# Mutating an antibody Fv against a bacterial DUF1499 domain-containing protein

Target, a DUF1499 domain-containing protein: MRQGLFASPRPDNLGLHDGMLAPAPSTPNGVSSQATDSKHYVAPLPMPQDCCVSAMEKLHGIIESMGHAEIVSEDGGYLHAEFHTPVLGFVDDVEIVCNEEEGVCHVRSVSRRGHSDLGKNRQRVEDIRQRLEGWGYCS

Starting Fv, numbered sequentially along each chain: VH: QVQLVQSGAEVKKPGASVKVSCKAFGYTFTGYAMHWVRQAPGQGLEWVGWIMGADGVSNYAQKFQGRVTMTRDTSISTAYMELSRLRSDDTAVYYCARENLLLNAFDIWGQGTMVTVSS VL: DIQMTQSPSSVSASVGDRVTIACRASESIDSFLNWYQQRPGKAPQLLIYAASNLHSGVPSRFSGSGSGTDFTLTINSLQPEDFATYYCQQGFGEPLTFGGGTKLEIK

The predicted pose of the binder on its target:
Amino acid sequence: MRQGLFASPRPDNLGLHDGMLAPAPSTPNGVSSQATDSKHYVAPLPMPQDCCVSAMEKLHGIIESMGHAEIVSEDGGYLHAEFHTPVLGFVDDVEIVCNEEEGVCHVRSVSRRGHSDLGKNRQRVEDIRQRLEGWGYCS
Amino acid sequence: QVQLVQSGAEVKKPGASVKVSCKAFGYTFTGYAMHWVRQAPGQGLEWVGWIMGADGVSNYAQKFQGRVTMTRDTSISTAYMELSRLRSDDTAVYYCARENLLLNAFDIWGQGTMVTVSS
Amino acid sequence: DIQMTQSPSSVSASVGDRVTIACRASESIDSFLNWYQQRPGKAPQLLIYAASNLHSGVPSRFSGSGSGTDFTLTINSLQPEDFATYYCQQGFGEPLTFGGGTKLEIK
């Protein structure tokens, strides 16, 4: 599927910066588990067995199963995926970094365009969380 | 329908602590942040802080740091605010308020809990 | 911290009047400005979010405008139930802060 005519280019602030994900934008079109304000804060993802390798393997599978997603880079305990809408070519960036010291995977989900995402990024993180928790019982 | 129901009025002496409860009905408690806002008699509204329903992470206004503790019990959909080392200027109505994260506003408020600190 | 200044602190008006209440932020808050109504002895209730959007169930005689630092709440054709205290609140940055309130009284 070709990228939509109006898709925004890949942002320059992706990846880790001093071990941390980029801040959420000031607008309500993103969430981050490293944000300090209620508007952007989302709980981090659990780390199964307190192991980054295990967590990343499960997250890779979950993201590929969600449809409209493409894992763009994956390195050590870091993962970046692009989520596309097939109709309009809008792109949301999901980044996950596992932190064994904290025992969680930090997550950032941000839309490249718009002032508001209508709660889409928060819902996506919660969907990933539910799938991650479900793997413990019925995989 | 959606509502927040708070514990009853409290009368305390200076130096004591108070713990106010806020029980949520009609929505998924863990999906929202709960804020606390107080109002001294005849005064305006003052933000105290918030707690995230899902994981209990909280943040407090600097003025209350070290004296306030927010907790929650997800099994009964209840948030708590405990304020310690009370003084007379803590006398206020304490409200819990749900932040609707799509609106970025407090769309549901509890009825308020009057806390009176008298020496 | 972002300071919110409301004016006037009180206003007397008659049923049917048009009233305008101002709210100013000490630094830009984009459009993250909410308005609440508080009737005597009651909790505040959300009227307007994101500067200009009416909350569900709020009568169309209420409207909000502004962005950046200067915001307005307008009440057209006042009704008896509108006599209350009105607060603006910025949701841009923590600590979240409220204006000092505007008490709307019957003349």

All structures and binding outcomes here were predicted by computation, not measured in an assay.

## Heavy-chain W50Y

The first mutation replaced heavy-chain Trp50 in CDR-H2, which lay against target Asp37, Ser38 and Tyr41. W50Y seemed to diminish predicted affinity sharply, so the starting Fv remained the template. No reliable pose emerged, but tyrosine's smaller ring may have been unable to span the same patch.

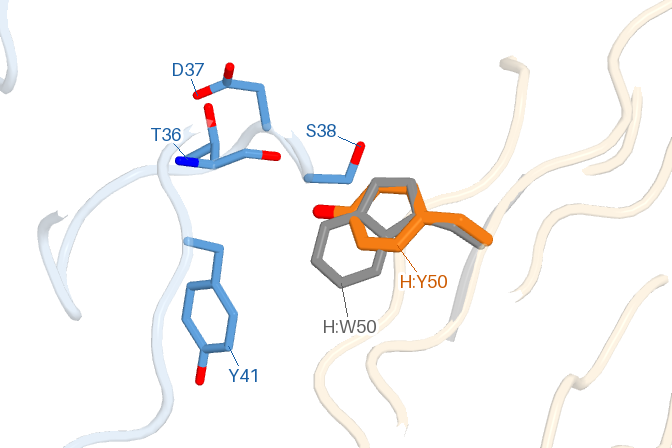
Heavy-chain W50Y overlaid on the template's pose near target Thr36, Asp37, Ser38 and Tyr41, with the old side chain gray, the new one orange and target residues blue. Only one of the repeated predictions is pictured each time, with dashes for its possible hydrogen bonds; the description keeps to bonds found in a majority of the models.

## Heavy-chain W50Y and D55N

This variant paired W50Y with D55N, also in CDR-H2. Heavy-chain Asp55 had hydrogen-bonded to target Tyr41 and touched both it and Ala43. Modelled binding deteriorated severely, and the Fv could not be placed with confidence. Since W50Y was already damaging alone, the effect of removing the aspartate's charge stayed unknown.

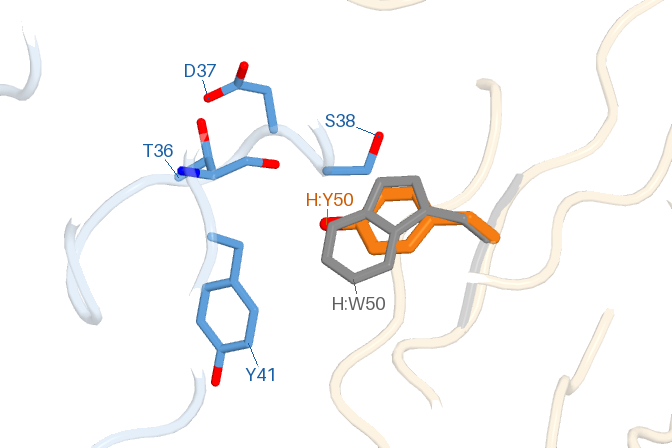
Heavy-chain W50Y from the double mutant, overlaid on the template's pose near target Thr36, Asp37, Ser38 and Tyr41.

## Heavy-chain W50S

Serine replaced the tryptophan that covered target Asp37, Ser38 and Tyr41. The W50S variant showed far poorer predicted binding. There was no dependable pose to inspect, though such a small, polar residue probably left much of that surface uncovered.

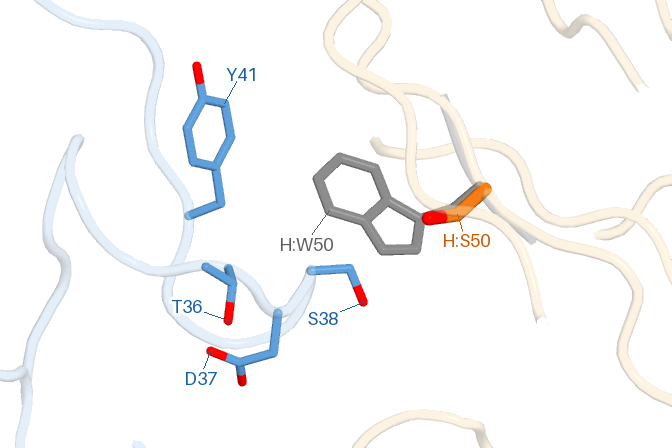
Heavy-chain W50S overlaid on the template's pose beside target Thr36, Asp37, Ser38 and Tyr41.

## Light-chain F32Q

Light-chain Phe32 in CDR-L1 rested against target Pro28 and Lys39. With glutamine there, computed affinity increased, and the F32Q variant became the template.

Gln32 hydrogen-bonded to target Lys39 and the backbone of Ser26, while light-chain Phe92 gained contact with that serine. An amide can accept a hydrogen bond from lysine and donate one to a backbone carbonyl, which may explain its advantage over a phenyl ring.

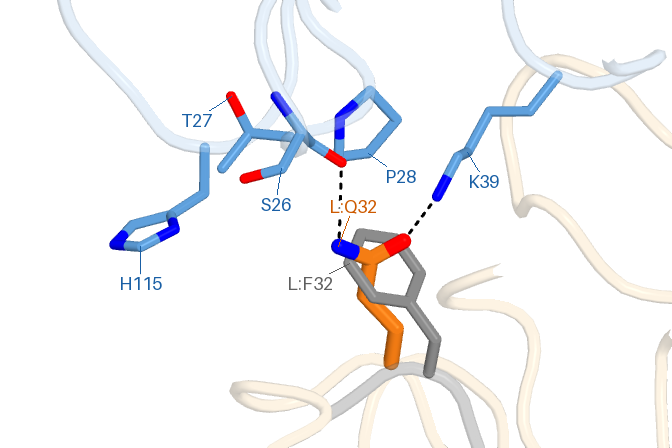
Light-chain F32Q with target Ser26, Thr27, Pro28, Lys39 and His115.

## Light-chain Q32W

Tryptophan replaced the new glutamine, the partner of target Ser26 and Lys39. Q32W was predicted to weaken binding greatly, so Gln32 stayed. Trp32 touched only target Pro28, the glutamine's hydrogen bonds were gone, and heavy-chain Asn104 lost contact with target Lys39. The indole was probably too bulky for the space beside that lysine.

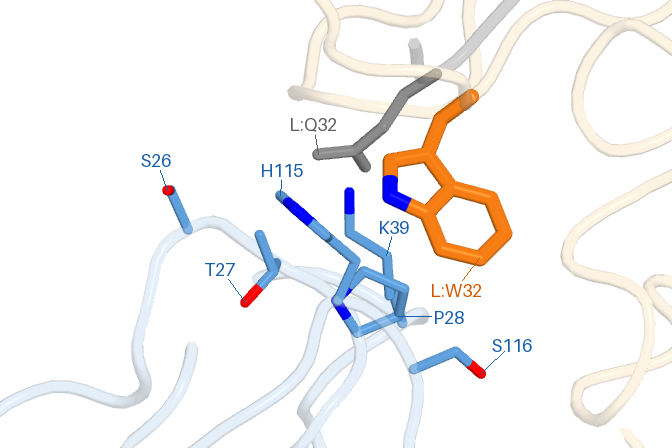
Light-chain Q32W with target Ser26, Thr27, Pro28, Lys39, His115 and Ser116.

## Heavy-chain W50A

W50A cut the side chain lying over target Asp37, Ser38 and Tyr41 down to a methyl group. It seemed to diminish modelled affinity drastically and was dropped. The pose was uncertain, but alanine faring like serine suggested that the missing ring mattered more than added polarity.

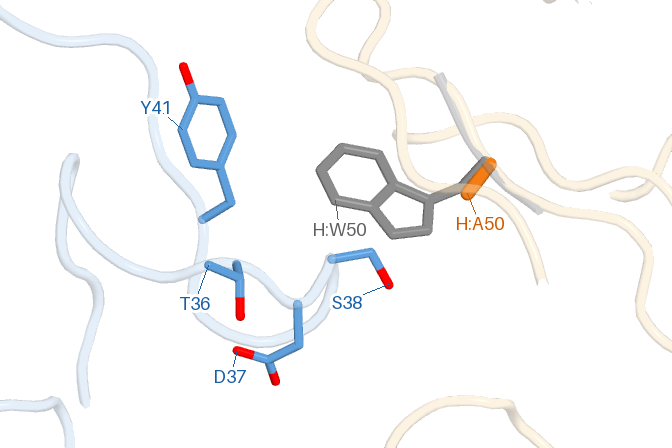
Heavy-chain W50A overlaid on the template's pose near target Thr36, Asp37, Ser38 and Tyr41.

## Heavy-chain H35L

Heavy-chain His35 in CDR-H1 hydrogen-bonded to target Ser38. After H35L, predicted binding deteriorated steeply, and the histidine was kept. No trustworthy pose was found. Leucine's side chain cannot form hydrogen bonds, so it likely deprived the serine of an important partner.

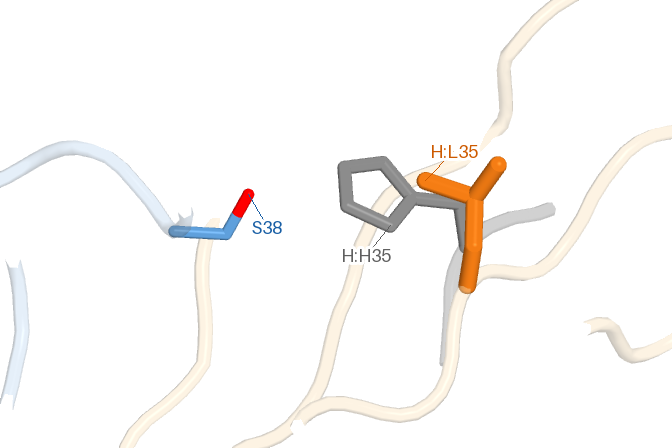
Heavy-chain H35L beside target Ser38.

## Heavy-chain W50I

Isoleucine, a branched hydrophobic residue, took the place of the tryptophan against target Asp37, Ser38 and Tyr41. The W50I variant showed much poorer computed binding than the template, with no well-defined pose. Hydrophobicity alone was apparently no substitute for the broad, flat indole.

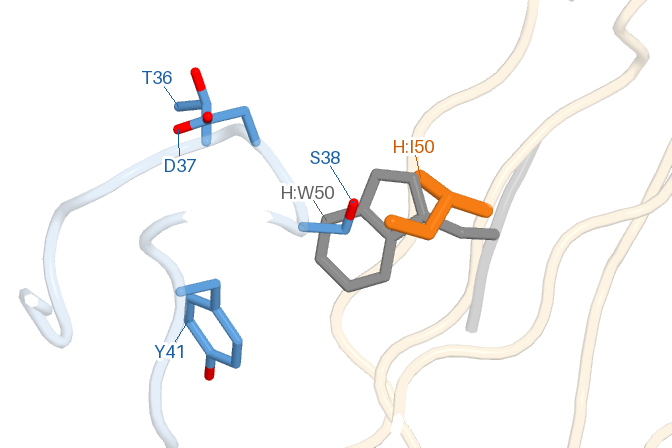
Heavy-chain W50I overlaid on the template's pose beside target Thr36, Asp37, Ser38 and Tyr41.

## Heavy-chain D55R

D55R reversed the charge of the aspartate that hydrogen-bonded to target Tyr41 and touched Ala43. The variant's predicted affinity decreased greatly, leaving the template unchanged. Without a credible pose, arginine's length, its charge and the loss of a hydrogen-bond acceptor all remained possible causes.

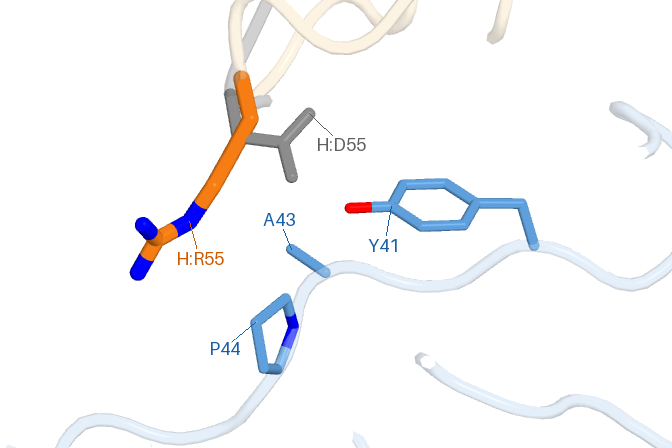
Heavy-chain D55R overlaid on the template's pose near target Tyr41, Ala43 and Pro44.

## Heavy-chain N59S and N104Q

Heavy-chain Asn59 in CDR-H2 hydrogen-bonded to the backbone of target Thr36, and Asn104 in CDR-H3 leaned on target Lys39. Together, N59S and N104Q were predicted to weaken binding severely, and neither was kept.

The pose shifted, with Ser59 only grazing target Thr36 and Gln104 contacting target Pro28 and Lys39. Light-chain Phe92 lost its contact with target Ser26 and its backbone hydrogen bond to Lys39, and light-chain Glu94 lost a hydrogen bond to target Ser38. The shift likely spread the damage to the light chain, though neither mutation could be singled out.

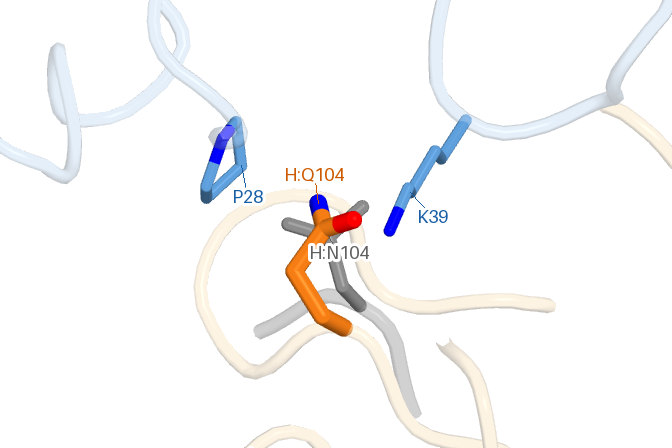
Heavy-chain N104Q with target Pro28 and Lys39.

## Heavy-chain L101F

Heavy-chain Leu101 in CDR-H3 sat against target Arg122, a helix residue. L101F seemed to enhance predicted affinity and joined light-chain F32Q in the template.

Phe101 kept the arginine contact. Heavy-chain Glu99 gained packing against target Ser38, while heavy-chain Asn104 lost touch with target Lys39. An aromatic face can stack on arginine's guanidinium group, so a cation–π interaction was a plausible reason for the gain.

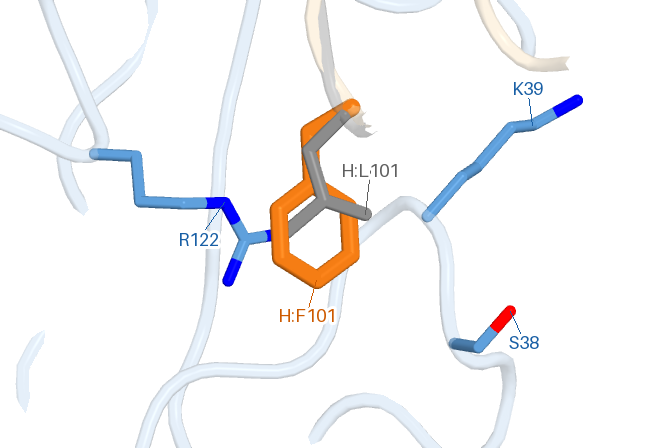
Heavy-chain L101F with target Ser38, Lys39 and Arg122.

## Heavy-chain E99D

E99D shortened the CDR-H3 glutamate that both hydrogen-bonded to target Ser38 and nestled against it. Modelled binding deteriorated, though less than in the earlier setbacks, and Glu99 stayed. Asp99 held the hydrogen bond but lost the packing, suggesting that glutamate's extra methylene gave a closer fit.

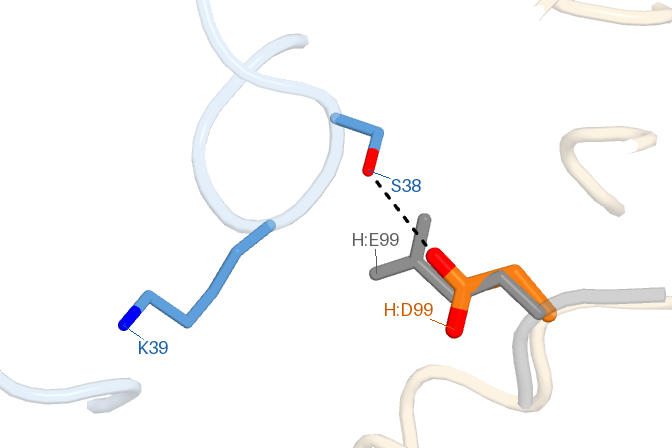
Heavy-chain E99D with target Ser38 and Lys39.

## Light-chain Q32L and F92W

In the current template, light-chain Gln32 hydrogen-bonded to target Lys39. Phe92 in CDR-L3 bonded to the same lysine through its backbone and touched target Ser26. The variant with Q32L and F92W showed better predicted binding and became the template.

Leu32 lay against target Pro28 and Lys39, and Trp92 kept the phenylalanine's contacts while also reaching target Thr27. Light-chain Asp30 gained a hydrogen bond to target His115, whereas heavy-chain Leu102 lost contact with target Leu118. Wider coverage of the target's Ser26–Pro28 loop may have outweighed losing the glutamine's hydrogen bond, but neither mutation was tested alone.

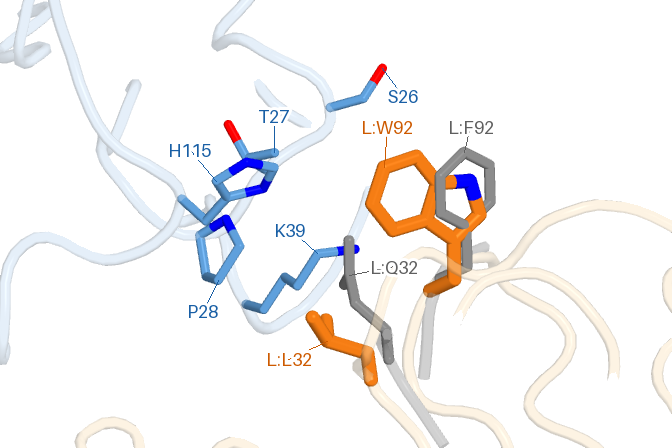
Light-chain Q32L and F92W with target Ser26, Thr27, Pro28, Lys39 and His115.

## Light-chain D30K and E94D

D30K replaced the CDR-L1 aspartate bonded to target His115. E94D shortened the CDR-L3 glutamate that touched target Asp37 and hydrogen-bonded to the backbone and side chain of Ser38. The variant's computed affinity decreased sharply, and it was set aside.

No reliable pose was available to show why. Lysine may have been a poor partner for the histidine, aspartate may have fallen short of the serine, or both.

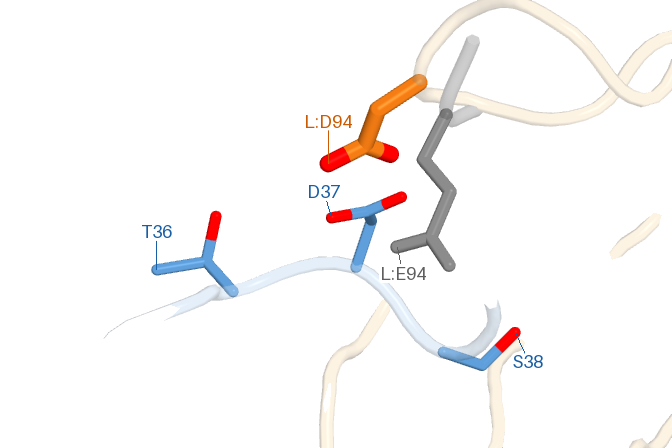
Light-chain E94D overlaid on the template's pose near target Thr36, Asp37 and Ser38.

## Heavy-chain E99L and light-chain W92N

Heavy-chain Glu99 hydrogen-bonded to target Ser38, while light-chain Trp92 covered target Ser26 and Thr27 and bonded to Lys39 through its backbone. E99L with W92N was predicted to weaken binding greatly, so the template stood.

The Fv adopted a different pose, with Leu99 against target Leu118 and Asn92 making backbone-to-backbone hydrogen bonds with target His115 and Ser116. These contacts probably reflected the loss of the original anchoring, to which either mutation could have contributed.

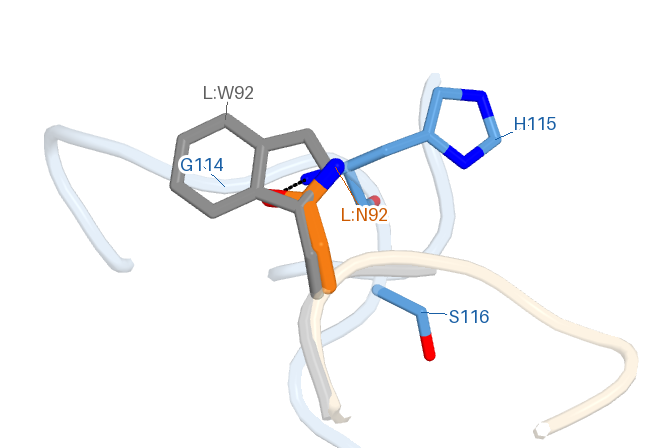
Light-chain W92N, with the template overlaid on the new pose, near target Gly114, His115 and Ser116.

## What the target wanted from a binder

The best design carried heavy-chain L101F and light-chain F32L (by way of glutamine) and F92W. Its predicted binding was far better than the starting Fv's, and its interface was modelled with confidence.

Final Fv: VH: QVQLVQSGAEVKKPGASVKVSCKAFGYTFTGYAMHWVRQAPGQGLEWVGWIMGADGVSNYAQKFQGRVTMTRDTSISTAYMELSRLRSDDTAVYYCARENFLLNAFDIWGQGTMVTVSS VL: DIQMTQSPSSVSASVGDRVTIACRASESIDSLLNWYQQRPGKAPQLLIYAASNLHSGVPSRFSGSGSGTDFTLTINSLQPEDFATYYCQQGWGEPLTFGGGTKLEIK

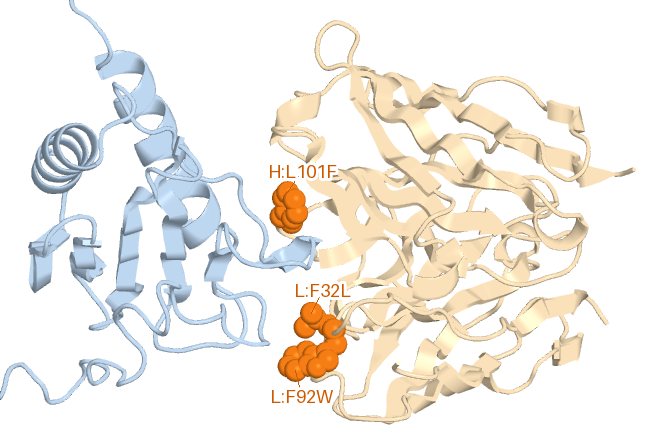
The whole final complex, with the target pale blue, the binder pale orange and side chains that differ from the start as orange spheres.

The predictions favored preserving the contacts around target Thr36–Tyr41. Heavy-chain Trp50 supplied a broad aromatic surface that tyrosine, serine, alanine and isoleucine all failed to replace. Target Ser38 was best served by polar partners with enough reach: heavy-chain His35 and Glu99, and probably light-chain Glu94. Beside target Tyr41, heavy-chain Asp55 was much preferred to arginine. Heavy-chain Met52 and Val57 also touched that tyrosine but were never varied, and heavy-chain Asn59, bonded to target Thr36, was changed only in a pair.

The predicted gains came around this core. They favored an aromatic ring at heavy-chain 101 against target Arg122 and a medium-sized residue at light-chain 32 that engaged target Lys39: glutamine, or leucine together with light-chain Trp92. The best design also held that lysine with the backbones of light-chain Gly91 and Trp92, and target His115 with light-chain Asp30.

The modelling argued against shrinking heavy-chain Trp50, shortening the partners of target Ser38 or making them nonpolar, and putting tryptophan at light-chain 32.